Mutating a nanobody against an Acidobacteriota DUF4920 protein

The starting design was a 123-residue nanobody modelled against a DUF4920 domain-containing protein from an Acidobacteriota bacterium, with its CDRs gathered around a short target loop and the neighbouring strands. All structures and binding effects here were computed, not measured.

Target sequence, possibly one domain of the protein: MPTRLLLALALALSSLAAEESWTGLLTDAMCARQDQSVHPVSCMIGCAKGGFGLVLENGRFLKFDPAGNEKALAALKATSKEKQVEATVKGSLAGETIAVTALELK

Starting nanobody: QVQLQESGGGLVQAGGSLRLSCAASERLSRFVSMGWFRQAPGREREFLAQIDIKDSKTYYAESVKDRTTISRDNAKNTVYLEMNNLNADDTGIYFCAAYRRSKGSTLGFKTYWGQGTQVTVSS

Computed backbone of the complex, before any changes:
Amino acid sequence: MPTRLLLALALALSSLAAEESWTGLLTDAMCARQDQSVHPVSCMIGCAKGGFGLVLENGRFLKFDPAGNEKALAALKATSKEKQVEATVKGSLAGETIAVTALELK
Amino acid sequence: QVQLQESGGGLVQAGGSLRLSCAASERLSRFVSMGWFRQAPGREREFLAQIDIKDSKTYYAESVKDRTTISRDNAKNTVYLEMNNLNADDTGIYFCAAYRRSKGSTLGFKTYWGQGTQVTVSS
Repeated sequence: MPTRLLLALALALSSLAAEESWTGLLTDAMCARQDQSVHPVSCMIGCAKGGFGLVLENGRFLKFDPAGNEKALAALKATSKEKQVEATVKGSLAGETIAVTALELK
Repeated sequence: QVQLQESGGGLVQAGGSLRLSCAASERLSRFVSMGWFRQAPGREREFLAQIDIKDSKTYYAESVKDRTTISRDNAKNTVYLEMNNLNADDTGIYFCAAYRRSKGSTLGFKTYWGQGTQVTVSS
């Protein structure tokens, strides 16, 4: 009888339920408040020292932790999109900063 | 085209309070959200508070949330910032911002800024 298997499955599900997800426009923190329709990926990469984050549909900006900044920079360098890069980010929110565990471009 | 006008700045004594107003040239319902920022000399513009227009949900920077309130008056097309227990670190130019969705089906938005109002906290 797989009693230990059920316990392990419950712990895994509990761990996943604690994580939050956000969708928005990926951009650099320096230009997060500018019109993203005129802010190209090349400028975001050029401003990487300031870090990255998501601009949500209500205008709110959530910054990434250092791990999130690394994921964001790598994704921006790999994408063929020129601007308005939509992303889904998973992690936990502390204040206005996401401790990023996953970042995926759409 | 969209105009935001801040008022209510000036000289305030430490320990005192301020109430800033931001009058919009359009009905507030034309925006997704409105917010307040400030900029001290030599520093980057800092987020303070935001109110979502549809449901009045509010967000505050952690550093000021215990002494700050954002509110609105739809009839006057005005958003307010109240801040209590001021200190010298609160000195700066306070800006109003409004956010409008730039295109219907995209996630982009356009930000409109006021010209700012100076707040100086003395002794």

Numbering is sequential along each chain, not by an antibody scheme. The target's loop residue Asn58 was the hub. Binder Val32 (CDR1) and Asp52 (CDR2) rested against it, Asp52 also hydrogen bonded to it, and binder Ser33 and Gln50 bonded to its backbone. Binder Tyr59 lay against target Arg60.

In CDR3, Tyr99 covered target Gly59, Arg101 made a salt bridge and a backbone hydrogen bond with target Glu57, Leu107 met target Leu25 and Glu86, and Phe109 met target Val55 and Gly59. Binder Thr111 bonded to the backbone of target Arg33, which was also touched by framework Phe37 and Trp113, while framework Phe47 reached target Glu96. Each variant was built on, and compared with, the best design so far, called the template.

With p.Tyr59Pro in place, the target was predicted to be engaged far worse than by the template. The CDR2 tyrosine had lain against target Arg60, and without it no reliable complex emerged. Proline offers no aromatic face to an arginine and restricts the backbone, and either could have mattered.

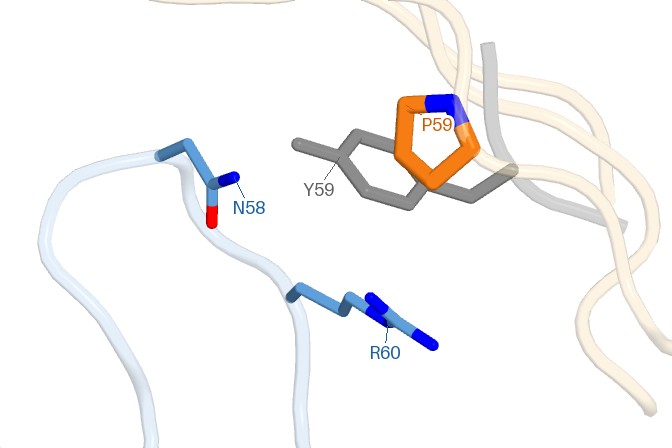
Binder p.Tyr59Pro near target Asn58 and Arg60, with the old side chain gray, the new one orange and target residues blue. Each close-up shows one of several predicted models, with close polar atoms joined by dashes; a bond that most other predictions lack is treated as absent in the text.

The predicted effect of p.Tyr59Arg/p.Tyr99Ile/p.Arg101Leu/p.Phe109Leu on binding was strongly negative. The rings facing target Arg60, Gly59 and Val55 went at once, along with the charge paired with target Glu57. An arginine beside target Arg60 might also be repelled, but with no dependable placement the blame could not be divided.

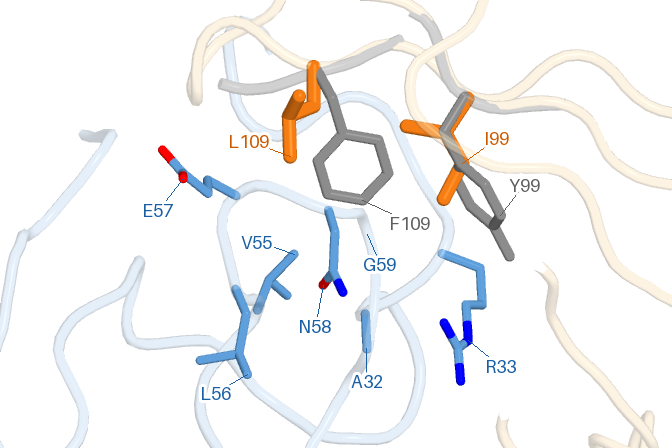
Binder p.Phe109Leu and p.Tyr99Ile, overlaid on the template's pose, near target Arg33, Val55 and Gly59.

All told, the p.Tyr59Asn variant was predicted to bind far more weakly. It too failed to settle on the target. Asparagine is much easier on a backbone than proline, which suggested that losing the ring against target Arg60 was damaging in itself.

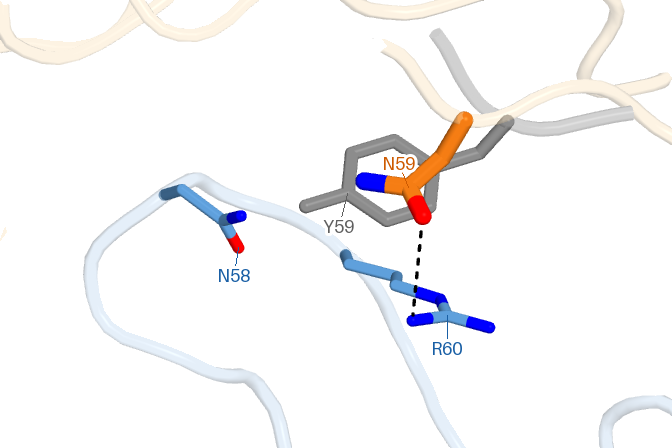
Binder p.Tyr59Asn beside target Asn58 and Arg60.

Carrying p.Asp52Thr/p.Ser56Gly/p.Gly104Lys/p.Leu107Ala, the nanobody engaged the target far worse in the prediction, and its position was uncertain. Binder Ser56 and Gly104 had made no lasting contact. The likelier suspects were the loss of Asp52's carboxylate at target Asn58 and of Leu107's bulk against target Leu25 and Glu86, though neither was tested alone.

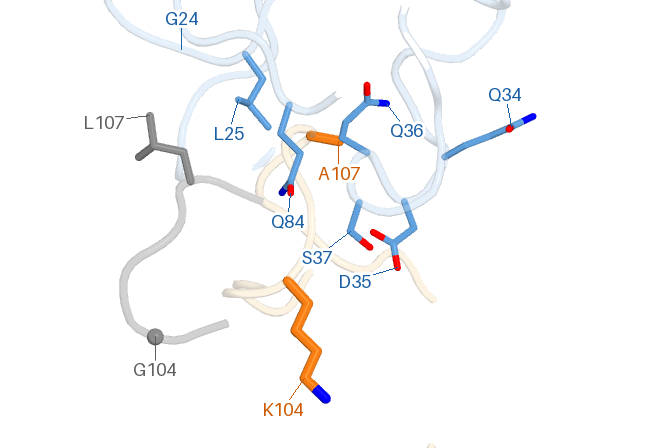
Binder p.Leu107Ala and p.Gly104Lys, overlaid on the template's pose, near target Leu25, Gln36 and Gln84.

The computed effect of p.Tyr99Gly/p.Arg101Lys/p.Leu107Ile/p.Thr111Ile was a large loss of binding, with no trustworthy pose. These CDR3 residues had held target Gly59, Glu57, Leu25, Glu86 and Arg33. Lysine and isoleucine are fairly conservative substitutes for arginine and leucine, but glycine removed a whole ring and Ile111 lacked threonine's hydroxyl, so several causes were possible.

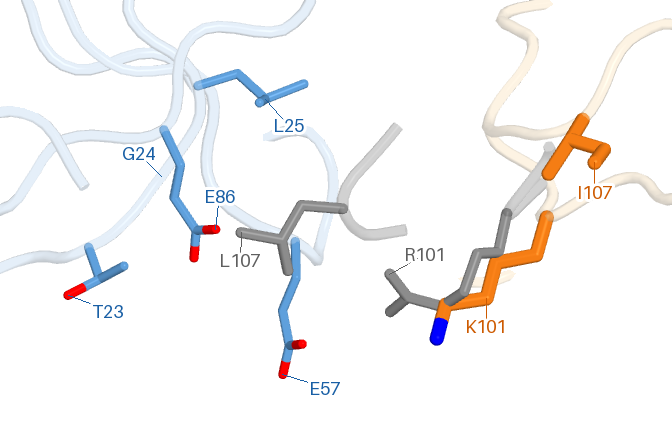
Binder p.Leu107Ile and p.Arg101Lys, overlaid on the template's pose, near target Leu25, Glu57 and Glu86.

Overall, the p.Ser33Gln variant was expected to bind much more weakly. The small CDR1 serine had hydrogen bonded to the backbone of target Asn58, whereas the glutamine version could not be placed with confidence. Glutamine can make such bonds too, so a shortage of room seemed the better explanation.

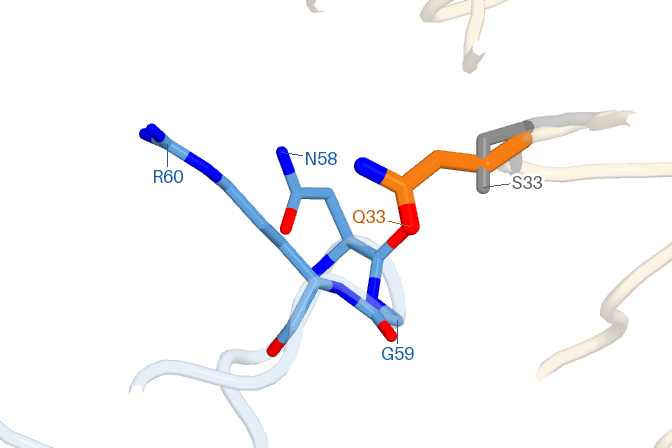
Binder p.Ser33Gln, overlaid on the template's pose, near target Asn58, Gly59 and Arg60.

With p.Phe109Leu alone, the target was predicted to be engaged better, and this variant became the template. The CDR3 phenylalanine had pressed on target Val55 and Gly59, while leucine only brushed Asp35, Gln36 and the stretch from Leu56 to Gly59. Those contacts did not explain the gain, although a smaller side chain may have let CDR3 settle more comfortably. The same mutation had been part of an earlier losing combination, which shows how a group can hide a useful change.

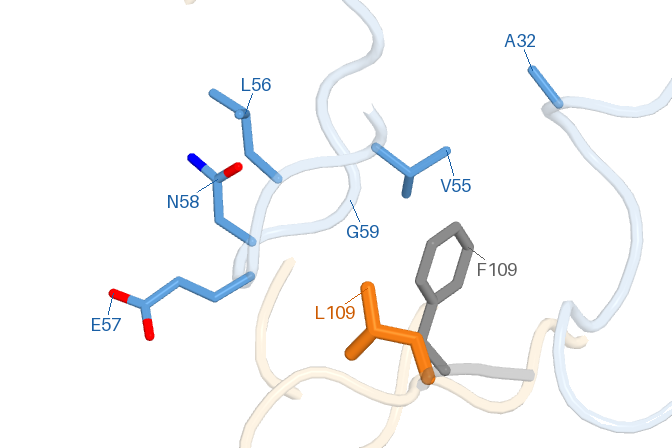
Binder p.Phe109Leu beside target Val55 through Gly59.

The modelled effect of p.Asp52Glu/p.Gly104Lys/p.Thr106Val/p.Leu107Arg on binding was sharply negative. Binder Glu52 kept the contacts with target Asn58, Lys104 found no steady partner, and Val106 lost a faint touch on target Glu57 and Glu86. Arg107 formed salt bridges with both glutamates, and binder Ser105 gained a hydrogen bond to target Gln84. However, position 107 left target Gly24 and Leu25, which leucine had covered in this template, and binder Arg101 lost its bond to the Glu57 backbone. The new charge pairs apparently did not compensate, perhaps because water competes well for exposed charges.

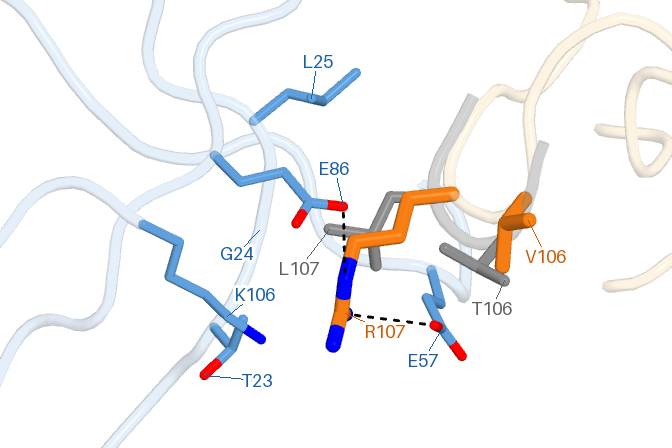
Binder p.Leu107Arg and p.Thr106Val near target Leu25, Glu57 and Glu86.

On balance, the p.Leu107His variant was predicted to bind more weakly. Histidine kept leucine's target neighbours, Gly24, Leu25, Glu57 and Glu86, while adding contact with Thr23 and a hydrogen bond to Glu57. More contacts did not mean a better design. The spot may simply suit leucine's shape and nonpolar surface better than a polar ring.

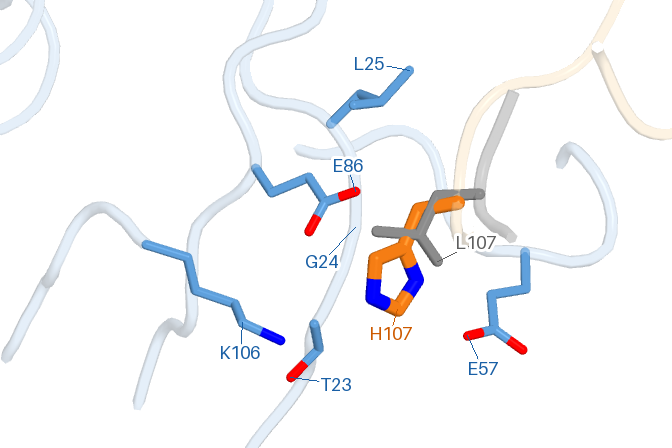
Binder p.Leu107His among target Thr23, Gly24, Leu25, Glu57 and Glu86.

With p.Tyr59Asn/p.Tyr99Trp/p.Ser105Pro/p.Gly108Asp, predicted engagement was far worse than the template's, and no convincing complex formed. Asn59 had already been very costly alone and may have been enough here. Little could therefore be learned about a larger ring over target Gly59, or about proline and aspartate at CDR3 positions that had only grazed target Gln84.

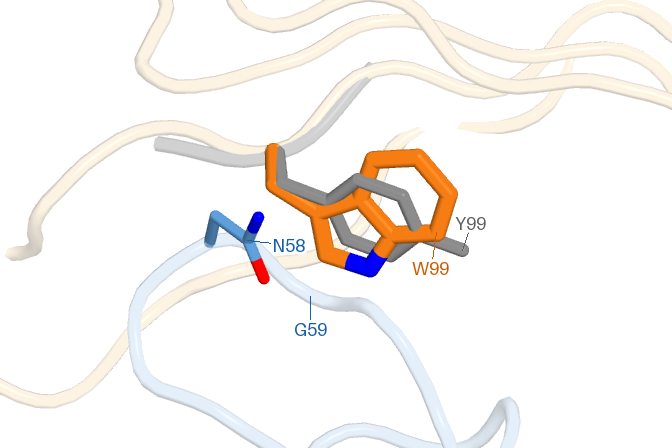
Binder p.Tyr99Trp, overlaid on the template's pose, near target Asn58 and Gly59.

The effect of p.Val32Asn on predicted binding was strongly negative. The CDR1 valine had rested on target Asn58, but asparagine merely skimmed Glu57. Binder Ser33 and Tyr99 picked up packing against Asn58, while Arg101 lost its bond to the Glu57 backbone and Leu107 lost Gly24 and Glu57. The compact, nonpolar valine seemed to help seat the target loop for CDR3 as well.

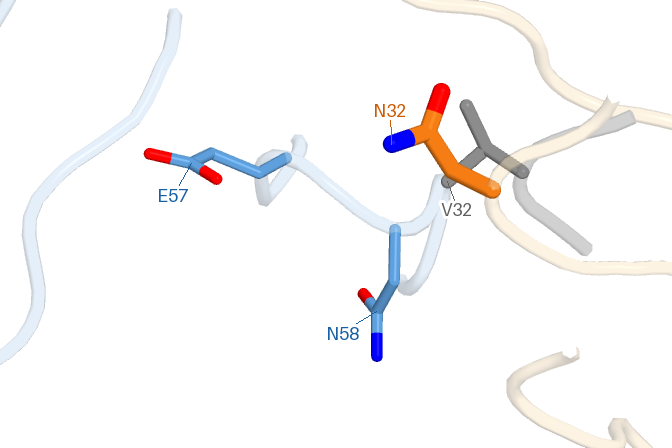
Binder p.Val32Asn beside target Glu57 and Asn58.

Taken together, p.Ser33Gly/p.Tyr99Phe/p.Gly104Lys/p.Gly108Leu gave a variant predicted to bind more strongly, and it became the template. Binder Gly108 had hardly reached target Leu25 and Gln84, whereas Leu108 lay against target Gln36, Ser37 and Gln84. Phe99 still covered target Gly59, Lys104 made no steady contact, and binder Leu109 gained packing on target Glu57. The design improved even though Gly33 gave up the bond to the Asn58 backbone and Arg101 lost its bond to the Glu57 backbone. The new leucine patch was a plausible cause, but this variant could not isolate it.

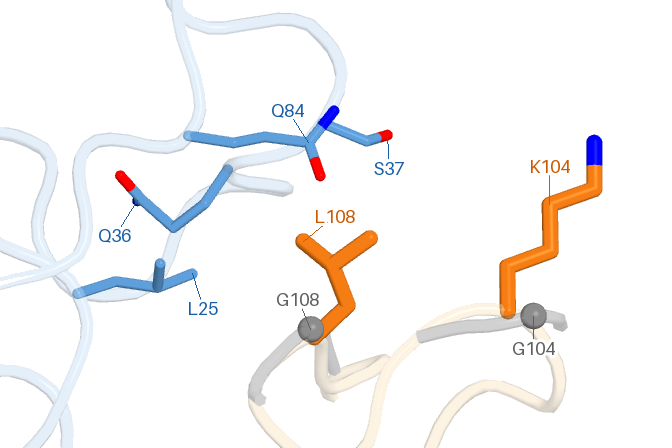
Binder p.Gly108Leu and p.Gly104Lys near target Leu25, Gln36, Ser37 and Gln84.

With p.Ser105Gly added, the target was engaged better in the model, so this mutation was carried forward too. Neither serine nor glycine held a steady target contact at this CDR3 position. Elsewhere, binder Phe99 reached target Arg33, and Arg101 regained its backbone bond to target Glu57 and lay against that residue, which Leu109 released. Glycine's backbone freedom may have let the loop arrange its other side chains better.

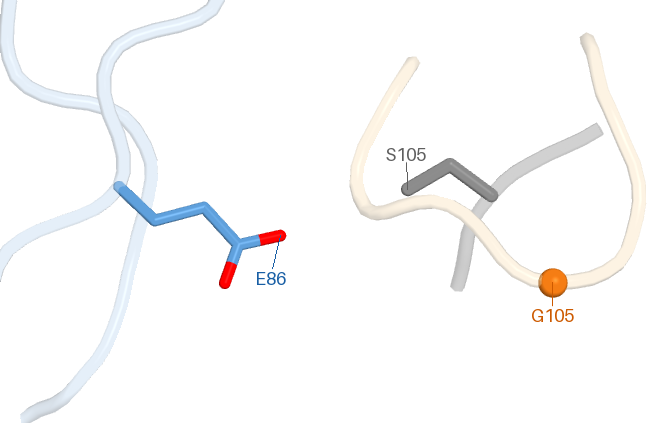
Binder p.Ser105Gly with target Glu86.

The computed effect of p.Leu108Gly on binding was heavily negative. Reverting this residue replaced the packing on target Gln36, Ser37 and Gln84 with a faint touch on Leu25 and Gln84, and binder Phe99 lost target Arg33. This isolated Leu108 as important in this template, probably because even polar residues offer carbon surface for a leucine to cover.

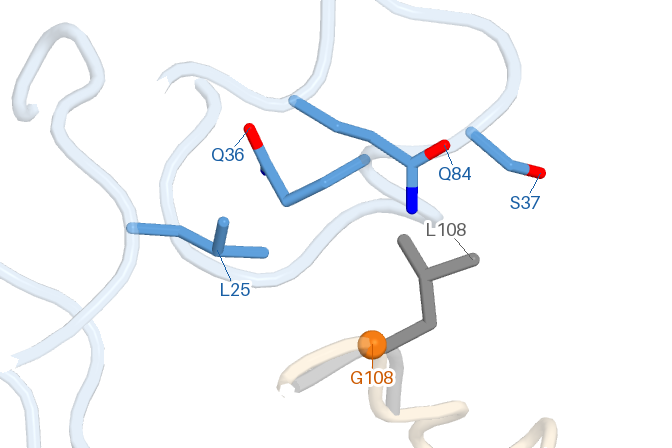
Binder p.Leu108Gly near target Leu25, Gln36, Ser37 and Gln84.

All told, the p.Gly33Ser/p.Asp52Thr/p.Gly105Ser/p.Leu107Ile variant was predicted to bind far more weakly. Binder Ser33, Gln50 and Thr111 gained hydrogen bonds to the target backbone at Asn58, Gly59 and Arg33, respectively. Against that, Thr52 touched Asn58 without bonding to it, Ile107 kept Leu25 and Glu86 but lost Gly24 and Glu57, and Phe99 and Arg101 lost their packing on Gly59 and Glu57. Ser105 made no steady contact but undid the earlier gain. The losses apparently outweighed the new bonds, though no single mutation could be blamed.

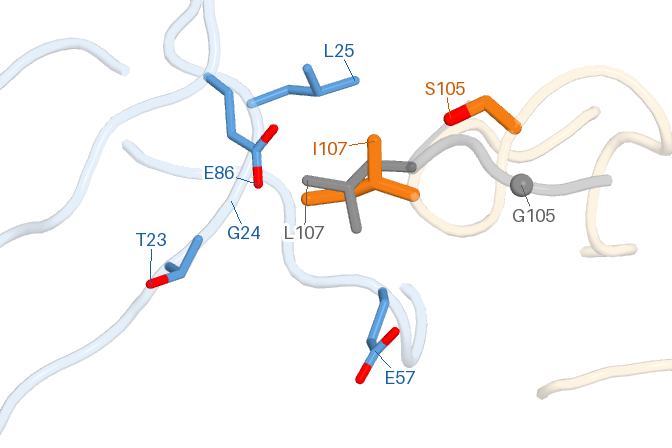
Binder p.Leu107Ile and p.Gly105Ser near target Gly24, Leu25, Glu57 and Glu86.

With p.Tyr59Asp in place, modelled engagement was far worse than the template's. An acid opposite target Arg60 looks attractive, yet it left the complex without a reliable pose. Like asparagine, aspartate was probably too short and lacked the broad face that tyrosine had presented.

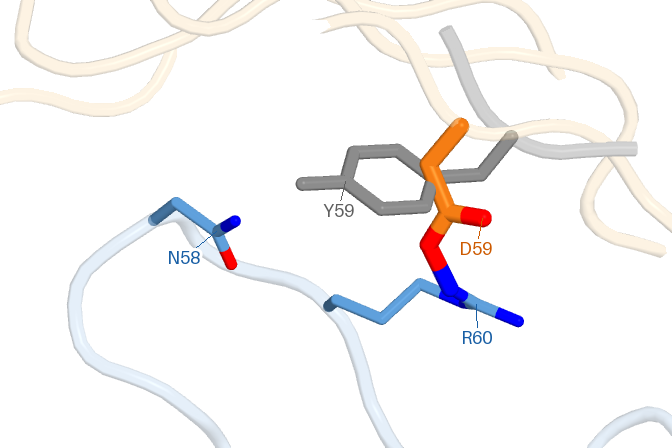
Binder p.Tyr59Asp beside target Asn58 and Arg60.

The predicted effect of p.Tyr59His on binding was about neutral, and the template kept its tyrosine. Histidine stayed against target Arg60 and added a hydrogen bond to it, while binder Gln50 also came into contact with Arg60. Set beside proline, asparagine and aspartate, this suggested that a flat aromatic ring was what mattered.

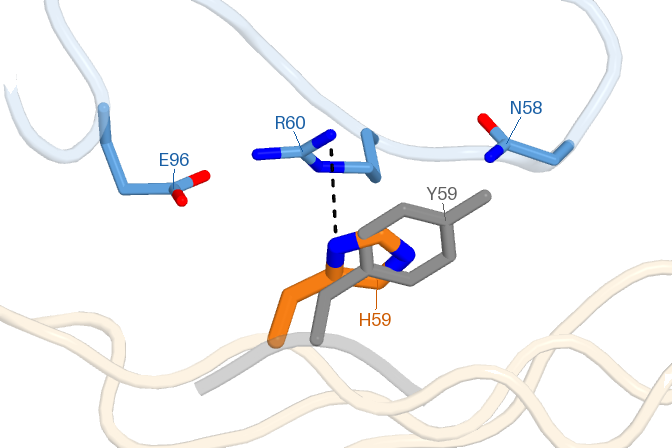
Binder p.Tyr59His near target Asn58, Arg60 and Glu96.

Overall, the p.Gln50Glu variant was computed to bind much more weakly. The CDR2 glutamine had hydrogen bonded to the backbone of target Asn58, and glutamate gave no credible placement. The shapes are similar, but a carboxylate cannot donate a hydrogen bond to a backbone carbonyl. It may also have put an unwelcome charge near binder Asp52.

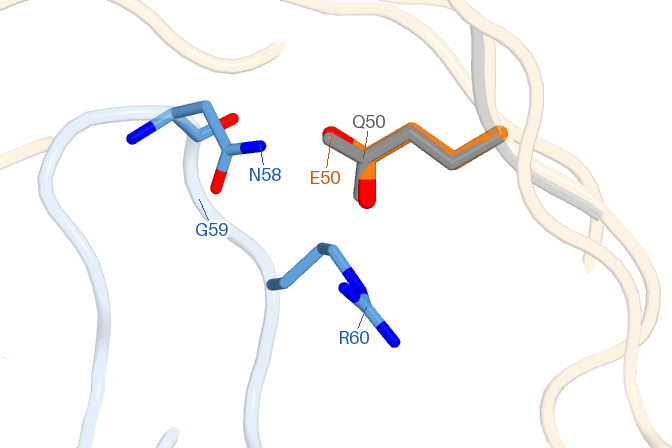
Binder p.Gln50Glu, overlaid on the template's pose, near target Asn58, Gly59 and Arg60.

The best design overall was p.Ser33Gly/p.Tyr99Phe/p.Gly104Lys/p.Ser105Gly/p.Gly108Leu/p.Phe109Leu. It was predicted to bind far better than the starting nanobody, with a confidently modelled interface.

Final sequence: QVQLQESGGGLVQAGGSLRLSCAASERLSRFVGMGWFRQAPGREREFLAQIDIKDSKTYYAESVKDRTTISRDNAKNTVYLEMNNLNADDTGIYFCAAFRRSKKGTLLLKTYWGQGTQVTVSS

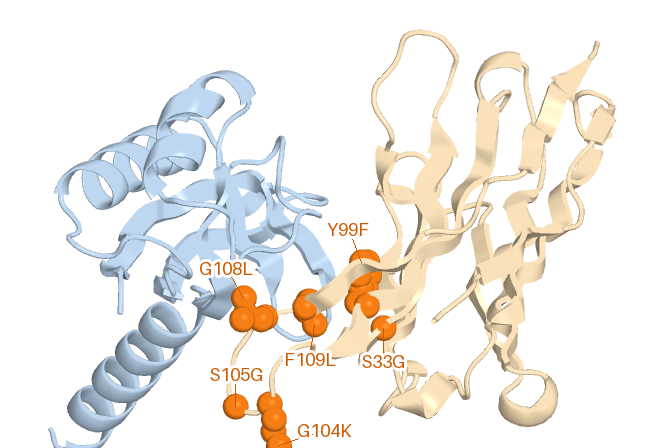
The whole final complex, with the target pale blue, the binder pale orange and side chains that differ from the start as orange spheres.

For this target, the predictions favored a close grip on Asn58, using nonpolar binder Val32, an amide at 50, a small residue at 33 and, less certainly, aspartate at 52. They favored tyrosine or histidine at binder 59 against target Arg60. In CDR3 they favored Leu107 over target Gly24, Leu25, Glu57 and Glu86, Leu108 over target Gln36, Ser37 and Gln84, leucine rather than phenylalanine at 109, and glycine at 105.

The best model also had binder Phe99 on target Arg33 and Gly59 and binder Arg101 on target Glu57, though neither position was mutated alone. Framework Phe37 and Trp113 supported target Arg33, while framework Phe47 and the backbone of binder Glu62 held target Glu96.

The predictions argued against removing the ring at binder 59, putting a long side chain at 33, an acid at 50, a polar residue at 32 or 107, or stripping 108 back to glycine. Above all, they favored well-fitted packing over extra hydrogen bonds and salt bridges gained at its expense.